Mutational analysis of a minibinder against a Chlorovirus glycosyl transferase

Target, a glycosyl transferase from Chlorovirus: MTSKPILKIAIRGHIRNSFSTNKLYEFLKRLTQIYDTIFYIHTWDVKQVSTSWRPMKEDPTPVTERTINAYFRDLAKNIKIIFIENESEARLCGNTEGQLASSKTPTIGWKRYIYSQLRILEHLYLVAKDENEFLLNTRFDLFSNSYVFPMEEVIRFVVKSRARPNLRENVFMRDGMYCGVDNILAGTIKSNYMLVEILHDAIDELVDAKPDIKNPEFFFPIANELLKSGWHVGDYFRDS

Starting minibinder, 70 residues: DEEDEDRLRRALHLAESIERRIERSPNGNPGDVSRLRRAAREFRAAEPTPENVDEAISDFEEVIEDVLSR

Structure prediction before any mutation:
């Protein structure tokens, strides 16, 4: 009679500086006070790489399950799966050279960033009992990224989005038009998967259609609009 | 039943999508594509009955997960 509703959380990408503070832990801990949380994690086998739109120092510190469990502490029991991969072995789709659209973002860095999300979402979509179940999809470095939402606002976003899930599109947290738009999003397992499928599998085609995009974060709402309109990834990958 | 139909639909979608991703990947393994295609063919050829369809879908899902895990 005191059972909490379930909240599934996909946590993806490089750890970077996430583990140098308690902010991510405190956020997740507060969610466990509201929900019966289940964590699904994908990360890379090193803390930080230099492939970014801005200069970033490499940090080759190994990332292991022990690294993650140590930071999660009492929350480690809520982790359902941990994927840890080597970036050079990731199967990326299409072009990996140059910069994405008119931006400073290296194409290979974008595709690895999206691949990390895709790997969790492929698993969740495959094994889902209900593909319309709510899923929160967040970066590891949510509270140590270049743009950081106030924690109270992020918690309100989660509560509101979970209470009223959208079956056909994802909801993004953002400041203004697109600031932080790719950091944390909410939707169903299916809508999360389909969005990330577009972003990963069709990005070369989207860039060709919109070569003047200067901020690749805009491709998130662009892909979400395609999803809302019933667009299918296969429309760009028809074989001969 | 409806749950099995949804599982199969998702598995077929994923298998097709993963095949395309691997074929478009510079480091994609053609053997993985062959495994997925074979698993799909074997599922269709088995023509599973209502009594064993859950196991047949589960076998297909395992191949998909193995390919994803490498």
């Amino acid at each position: 009679m005191t059972s909490k509703p379930i909240l599934k959380i996909a946590i993806r990408g490089h750890i970077r500086n996430s583990f140098s503070t308690n902010k991510l832990y405190e956020f997740l801990k507060r969610l466990t006070q509201i929900y019966d949380t289940i964590f699904y994690i994908h990360t890379w086998d090193v803390k930080q790489v230099s492939t970014s739109w801005r200069p970033m120092k490499e940090d080759p510190t190994p990332v292991t399950e022990r690294t993650i469990n140590a930071y999660f502490r009492d929350l480690a029991k809520n982790i359902k799966i941990i994927f840890i991969e080597n970036e050079s072995e990731a199967r990326l789709c299409g072009n990996t050279e140059g910069q994405l659209a008119s931006s400073k973002t290296p194409t290979i860095g974008w595709k690895r960033y999206i691949y990390s999300q895709l790997r969790i979402l492929e698993h969740l979509y495959l094994v889902a009992k209900d593909e319309n179940e709510f899923l929160l999809n967040t970066r590891f470095d949510l509270f140590s990224n270049s743009y950081v939402f106030p924690m109270e606002e992020v918690i309100r976003f989660v509560v509101k989005s979970r209470a009223r899930p959208n079956l056909r599109e994802n909801v993004f947290m953002r400041d203004g038009m697109y600031c932080g738009v790719d950091n944390i999003l909410a939707g169903t397992i299916k809508s999360n998967y389909m969005l990330v499928e577009i972003l990963h599998d069709a990005i070369d085609e989207l860039v060709d259609a919109k070569p003047d995009i200067k901020n690749p974060e805009f491709f998130f709402p662009i892909a979400n609009e395609l999803l809302k309109s019933g667009w299918h990834v296969g429309d760009y990958f028809r074989d001969s | 039943d409806e749950e099995d139909e949804d599982r199969l639909r998702r598995a077929l979608h994923l298998a097709e999508s993963i095949e395309r991703r691997i074929e478009r990947s510079p480091n994609g393994n053609p053997g993985d594509v062959s495994r997925l295609r074979r698993a799909a063919r074997e599922f269709r050829a088995a023509e599973p009955t209502p009594e064993n369809v859950d196991e047949a879908i589960s076998d297909f899902e395992e191949v998909i997960e193995d390919v994803l895990s490498r």

The target site included a helix bearing Arg119, Glu122, His123, Tyr125 and Leu126, the following loop with Glu131, and an acidic helical surface bearing Glu197, Asp201 and Asp204. The target's Arg91–Gly94 loop also took part. The binder engaged these mainly through helices 1 and 3.

All structures and binding effects described here were computed, and none was measured. Each design was made from the best binder so far, termed the reference, and compared with it. Residues numbered up to 70 below belong to the binder, and higher numbers to the target.

1. L14R/R20K/E23Y altered helix 1, where Leu14 lay against target Glu122, Tyr125, Leu126 and Tyr193, Arg20 rested on Phe237, and Glu23 had no regular partner. The prediction was that binding went sharply down. No reliable bound arrangement emerged. Placing a charge in the largely hydrophobic surroundings of Leu14 was a plausible cause, although that mutation was not tested alone.

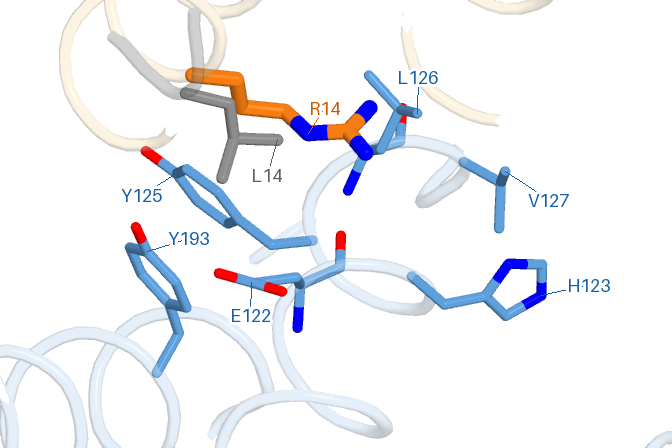
L14R laid onto the earlier pose near target Glu122, Tyr125, Leu126 and Tyr193, with the old side chain gray, the new one orange and target residues blue. Each close-up shows one of several predicted models, with close polar atoms joined by dashes; the text follows the consensus of the predictions, so the two can differ.

2. E61Q/E65L/L68M altered helix 3. Glu61 and Glu65 both touched target Leu126, and Glu65 also formed a salt bridge with Arg119 and a hydrogen bond with His123. Leu68 touched Glu122 and bonded to Arg119 through its backbone. Carrying these mutations, the modelled complex appeared more stable than the reference, and this design replaced it. Gln61 added a hydrogen bond to the Leu126 backbone, Leu65 covered His123, Leu126 and Val127, and Met68 stayed on Glu122. Better nonpolar coverage of this target helix probably outweighed the lost bonds to Arg119.

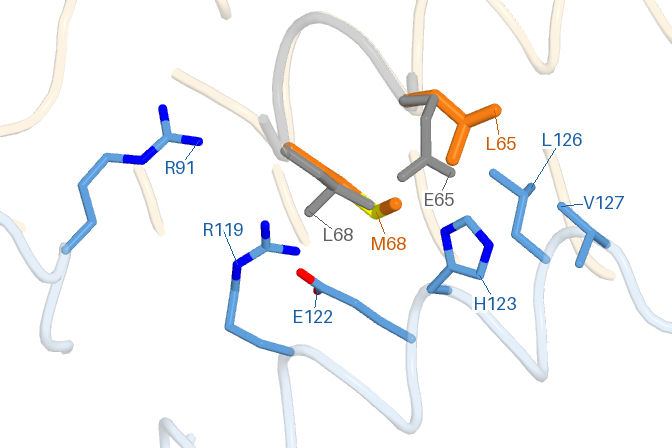
E65L and L68M beside target Arg119, Glu122, His123, Leu126 and Val127.

3. E3D/M68Y changed Glu3, which grazed target Lys129 from helix 1, and Met68, which lay on Glu122. With these mutations, the binder was predicted to bind less tightly. Asp3 remained peripheral, while Tyr68 leaned on Arg119. Ile64 and Leu65 lost their packing against target Leu126, and Gln61 lost its hydrogen bond there, suggesting that the bulky ring displaced helix 3.

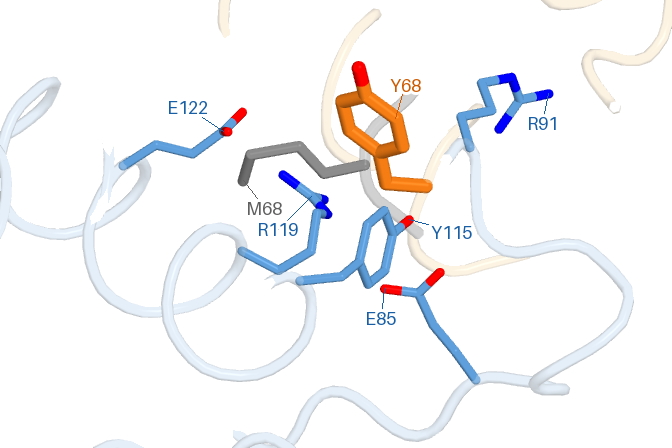
M68Y near target Tyr115, Arg119 and Glu122, with the old binder laid onto the new pose.

4. R9Y/R24E replaced two helix 1 arginines. Arg9 paired with target Glu131, close to the like-charged Lys190. Arg24 touched Cys93 and Phe237, bonded to the Gly94 and Asp201 backbones, and paired with Glu205. Against the reference, computed binding was weaker. Tyr9 found no lasting partner, and Glu24 kept only the Cys93 contact. Lost polar bonds and a new carboxylate facing an acidic surface were the likely costs.

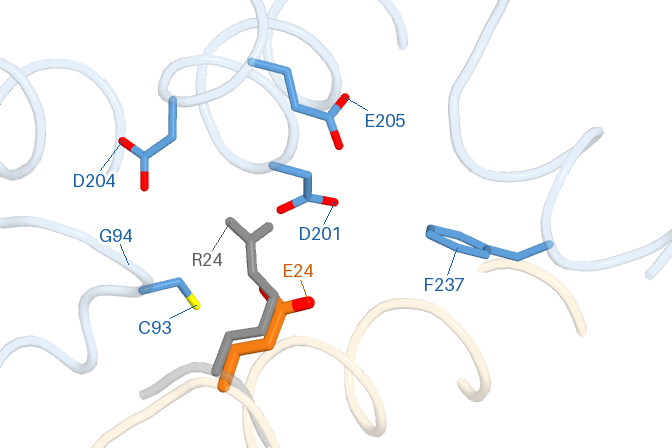
R24E near target Cys93, Gly94, Asp201, Asp204, Glu205 and Phe237.

5. R10Y/S69T changed helices 1 and 3. Arg10 bonded to the backbones of target Tyr125 and Ala128, lay against Tyr125 and formed a salt bridge with Glu131; Ser69 only brushed Arg119. The predicted effect was a far looser hold on the target. The binder could not be placed with confidence, possibly because tyrosine supplies neither the charge nor the multiple hydrogen bond donors of arginine.

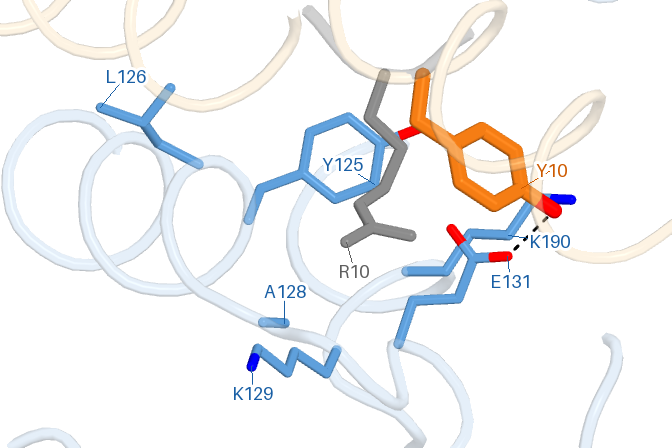
R10Y near target Tyr125, Ala128 and Glu131.

6. A11V/L65D changed Ala11, at the fringe of target Leu126 on the binder's first helix, and Leu65, which covered His123, Leu126 and Val127. What this design did to predicted binding was reduce it greatly. Val11 remained marginal, and Asp65 paired with Arg119. Gln61 lost its bond to Leu126, Ile64 left that residue, and Met68 moved from Glu122 to Arg119. The salt bridge apparently could not replace the hydrophobic seating of helix 3.

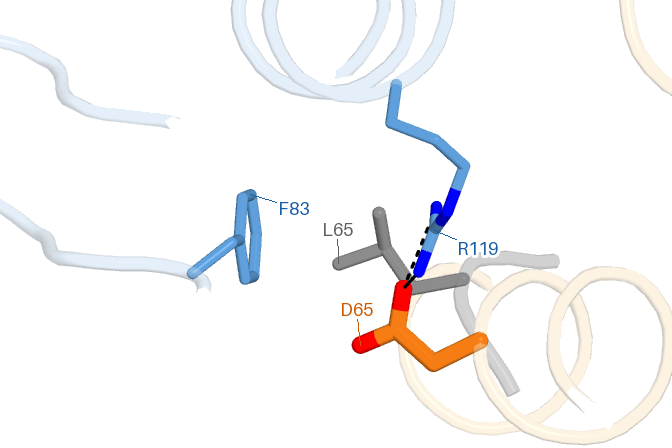
L65D near target Phe83 and Arg119, with the old binder laid onto the new pose.

7. E47L/M68L changed Glu47, a loop residue without a regular target contact, and returned Met68, on target Glu122, to leucine. The computed call was that binding went down. Leu68 still touched Glu122 and Leu47 remained unengaged, so the contacts did not explain the decline.

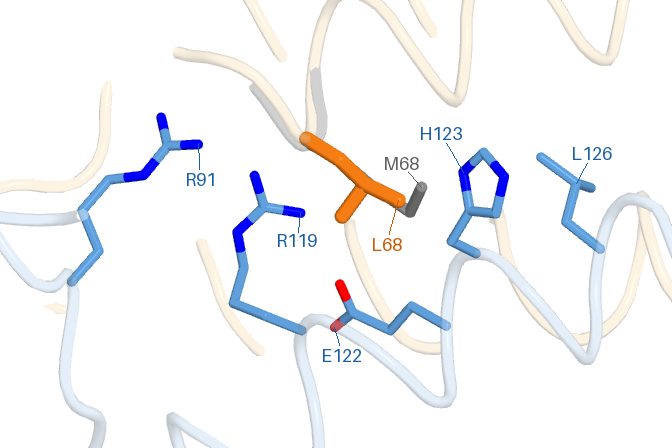
M68L beside target Arg119, Glu122 and His123.

8. R10E/I22V reversed the charge of Arg10, the partner of target Tyr125, Ala128 and Glu131, and shortened Ile22, which skimmed Arg91 from helix 1. Carrying this pair, the modelled complex appeared far less stable than the reference. Its geometry was uncertain, but repulsion between Glu10 and target Glu131 was a reasonable explanation.

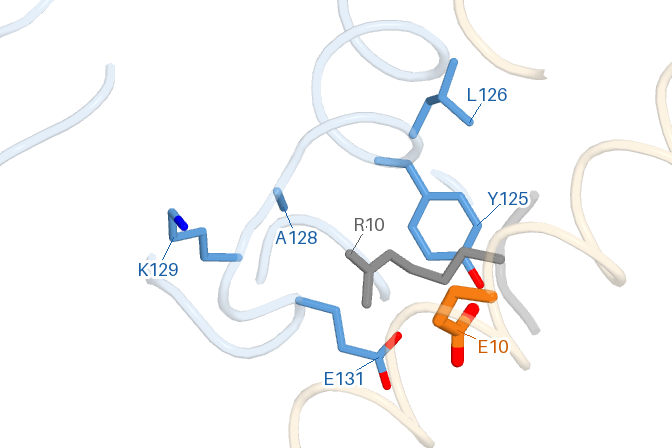
R10E laid onto the earlier pose near target Tyr125, Ala128 and Glu131.

9. R10E/R20G/S69E combined the same reversal with mutations of Arg20, on target Phe237, and Ser69, near Arg119. With these, the binder was predicted to bind far less tightly. Again no dependable pose was obtained. Loss of the Arg10 bonds probably contributed, and glycine may also have destabilized helix 1.

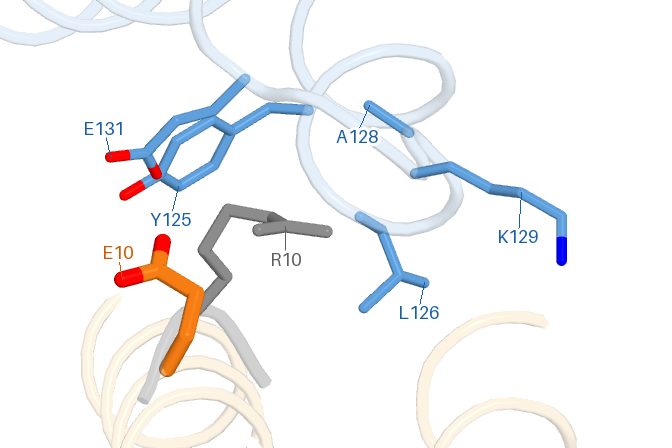
R10E in this design, overlaid on the earlier pose beside target Tyr125, Ala128 and Glu131.

10. L14V/S17R changed the middle of helix 1, where Leu14 touched target Tyr125, Leu126 and Tyr193 and Ser17 hydrogen-bonded to Glu197. Against the reference, predicted binding was stronger, and this design became the new reference. Val14 fitted against Glu122, Tyr125 and Leu126, while Arg17 paired with Asp201 and lay on Val233. Nearby, Arg9 gained a bond to Tyr125, and Arg21 lost its links to Tyr193 and Glu197. A compact hydrophobic residue and an added cation facing the acidic surface may both have helped.

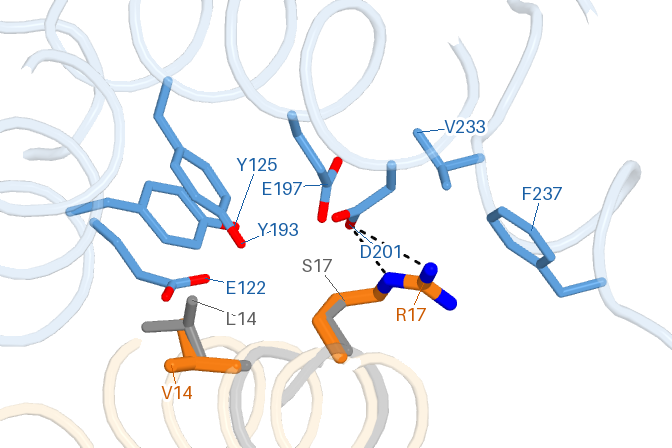
L14V and S17R among target Glu122, Tyr125, Glu197, Asp201 and Val233.

11. R7Q/R20K/T49A changed Arg7 and Arg20 in helix 1 and Thr49 in a loop, none of which consistently touched the target in the reference. The design did essentially nothing to predicted binding and was not carried forward. Gln7 grazed target Ala128, Lys20 and Ala49 stayed free, and Arg9 lost its bond to Tyr125. The mutations' peripheral positions probably limited their effect.

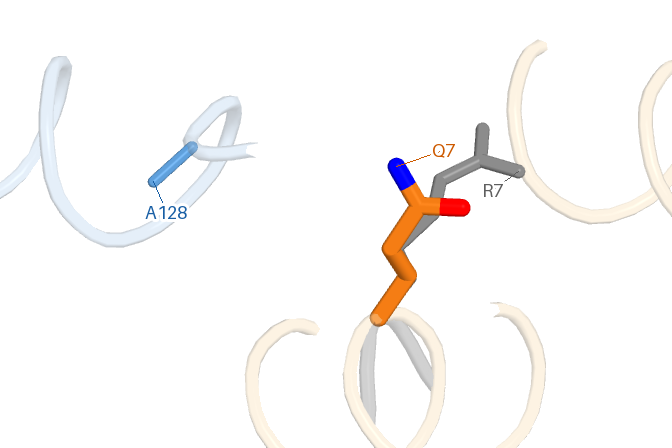
R7Q beside target Ala128.

12. R17V/I64M/S69R changed Arg17, which engaged target Asp201 and Val233, Ile64, on Leu126, and Ser69, near Arg119. The computed effect was a much looser hold. Val17 touched Glu197 and offered no salt bridge, Met64 stayed on Leu126, and Arg69 sat close to the positive Arg119. Gln61 also lost its bond to Leu126. Lost attraction and added repulsion may have acted together.

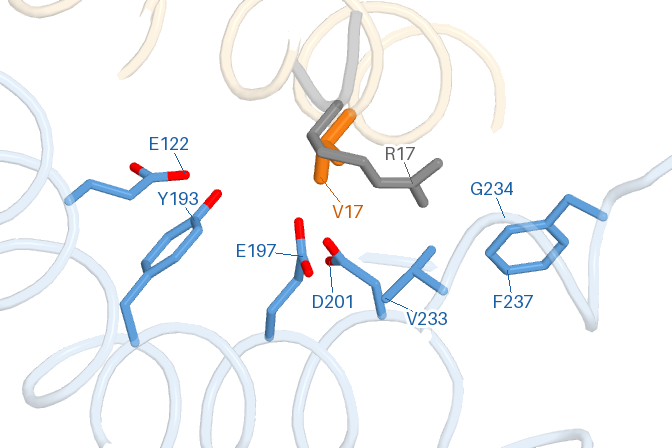
R17V near target Glu197, Asp201 and Val233.

13. R7Q/R20K replaced the two unengaged helix 1 arginines while retaining Thr49. The prediction was that binding went down. Gln7 made only glancing contact with target Val127, Ala128 and Lys129, as did Lys20 with Asp239. These contacts explained neither the decline nor the difference from design 11, which also carried T49A.

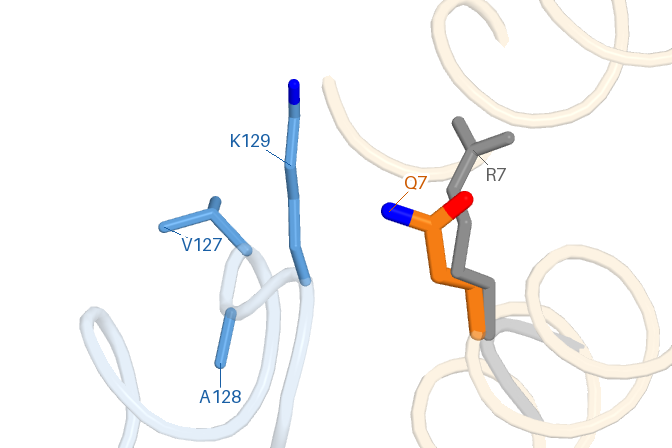
R7Q beside target Val127, Ala128 and Lys129.

14. R10N/R21H replaced Arg10, with its bonds to target Tyr125, Ala128 and Glu131, and Arg21 further along helix 1. Arg21 lay against Cys93, Leu118 and His200 and formed salt bridges with Glu122 and Asp201. Carrying these mutations, the modelled complex appeared far less stable than the reference. No trustworthy pose resulted. The shorter, largely neutral side chains presumably could not sustain either network.

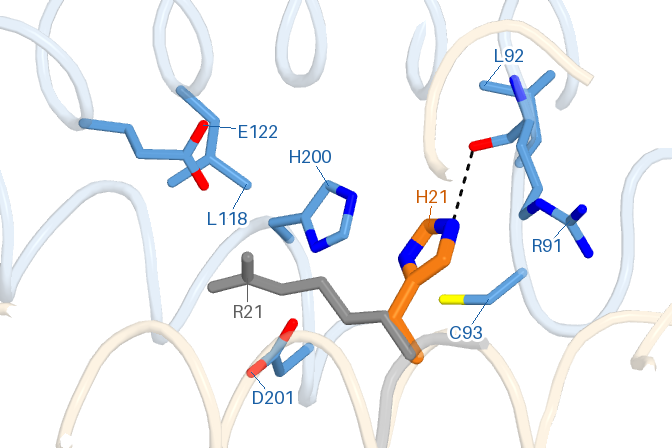
R21H among target Cys93, Leu118, Glu122, His200 and Asp201.

15. R10K/V14Q/R70E changed Arg10 at the same site, Val14 on target Glu122, Tyr125 and Leu126, and the terminal Arg70 near the like-charged Arg91. With these mutations, the binder was expected to bind far less tightly. Lys10 kept Tyr125 and Glu131 as partners but lost the Ala128 backbone bond, and Arg9 lost its bonds to Tyr125 and Glu131. Gln14 set a polar group against Tyr125 and Leu126, while Glu70 scarcely reached Arg91. The helix 1 changes probably outweighed any relief of repulsion at the terminus.

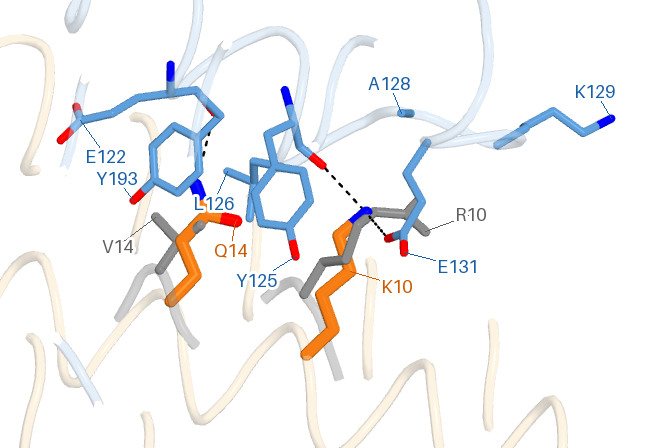
R10K and V14Q near target Glu122, Tyr125, Leu126, Ala128 and Glu131.

Design 10 was the best overall, carrying L14V/S17R/E61Q/E65L/L68M relative to the start. It was predicted to bind far better than the starting binder, and its interface was modelled with confidence.

Final sequence: DEEDEDRLRRALHVAERIERRIERSPNGNPGDVSRLRRAAREFRAAEPTPENVDEAISDFQEVILDVMSR

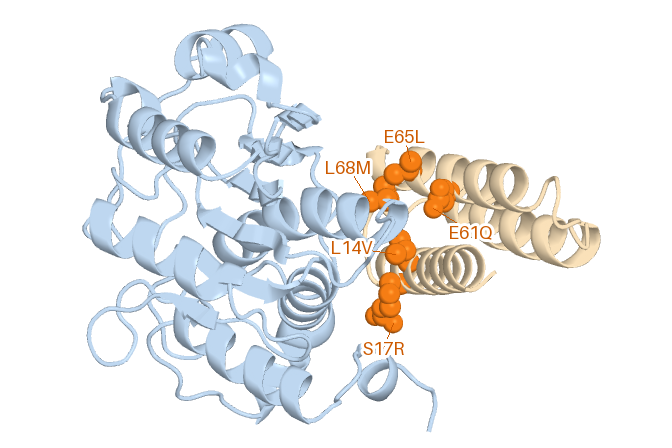
The whole final complex, with the target pale blue, the binder pale orange and side chains that differ from the start as orange spheres.

The predictions favored an arginine-rich helix 1, with binder Arg9 and Arg10 at target Glu131, and Arg17, Arg21 and Arg24 facing Glu122, Asp201 and Asp204. Between these groups, they favored a compact hydrophobic residue at position 14 against target Tyr125 and Leu126. On helix 3, they favored neutral Gln61 bonding to the Leu126 backbone, with nonpolar Ile64, Leu65 and Met68 covering the target helix from Glu122 to Val127.

Because mutations were made in groups, each positional preference remained an inference. Every design that replaced Arg10, even with lysine, was predicted to bind far worse. The predictions also disfavored designs with a polar or charged residue at position 14, valine at 17, histidine at 21, an acid at 24 or 65, a bulky aromatic ring at 68, or a positive charge at 69 beside target Arg119.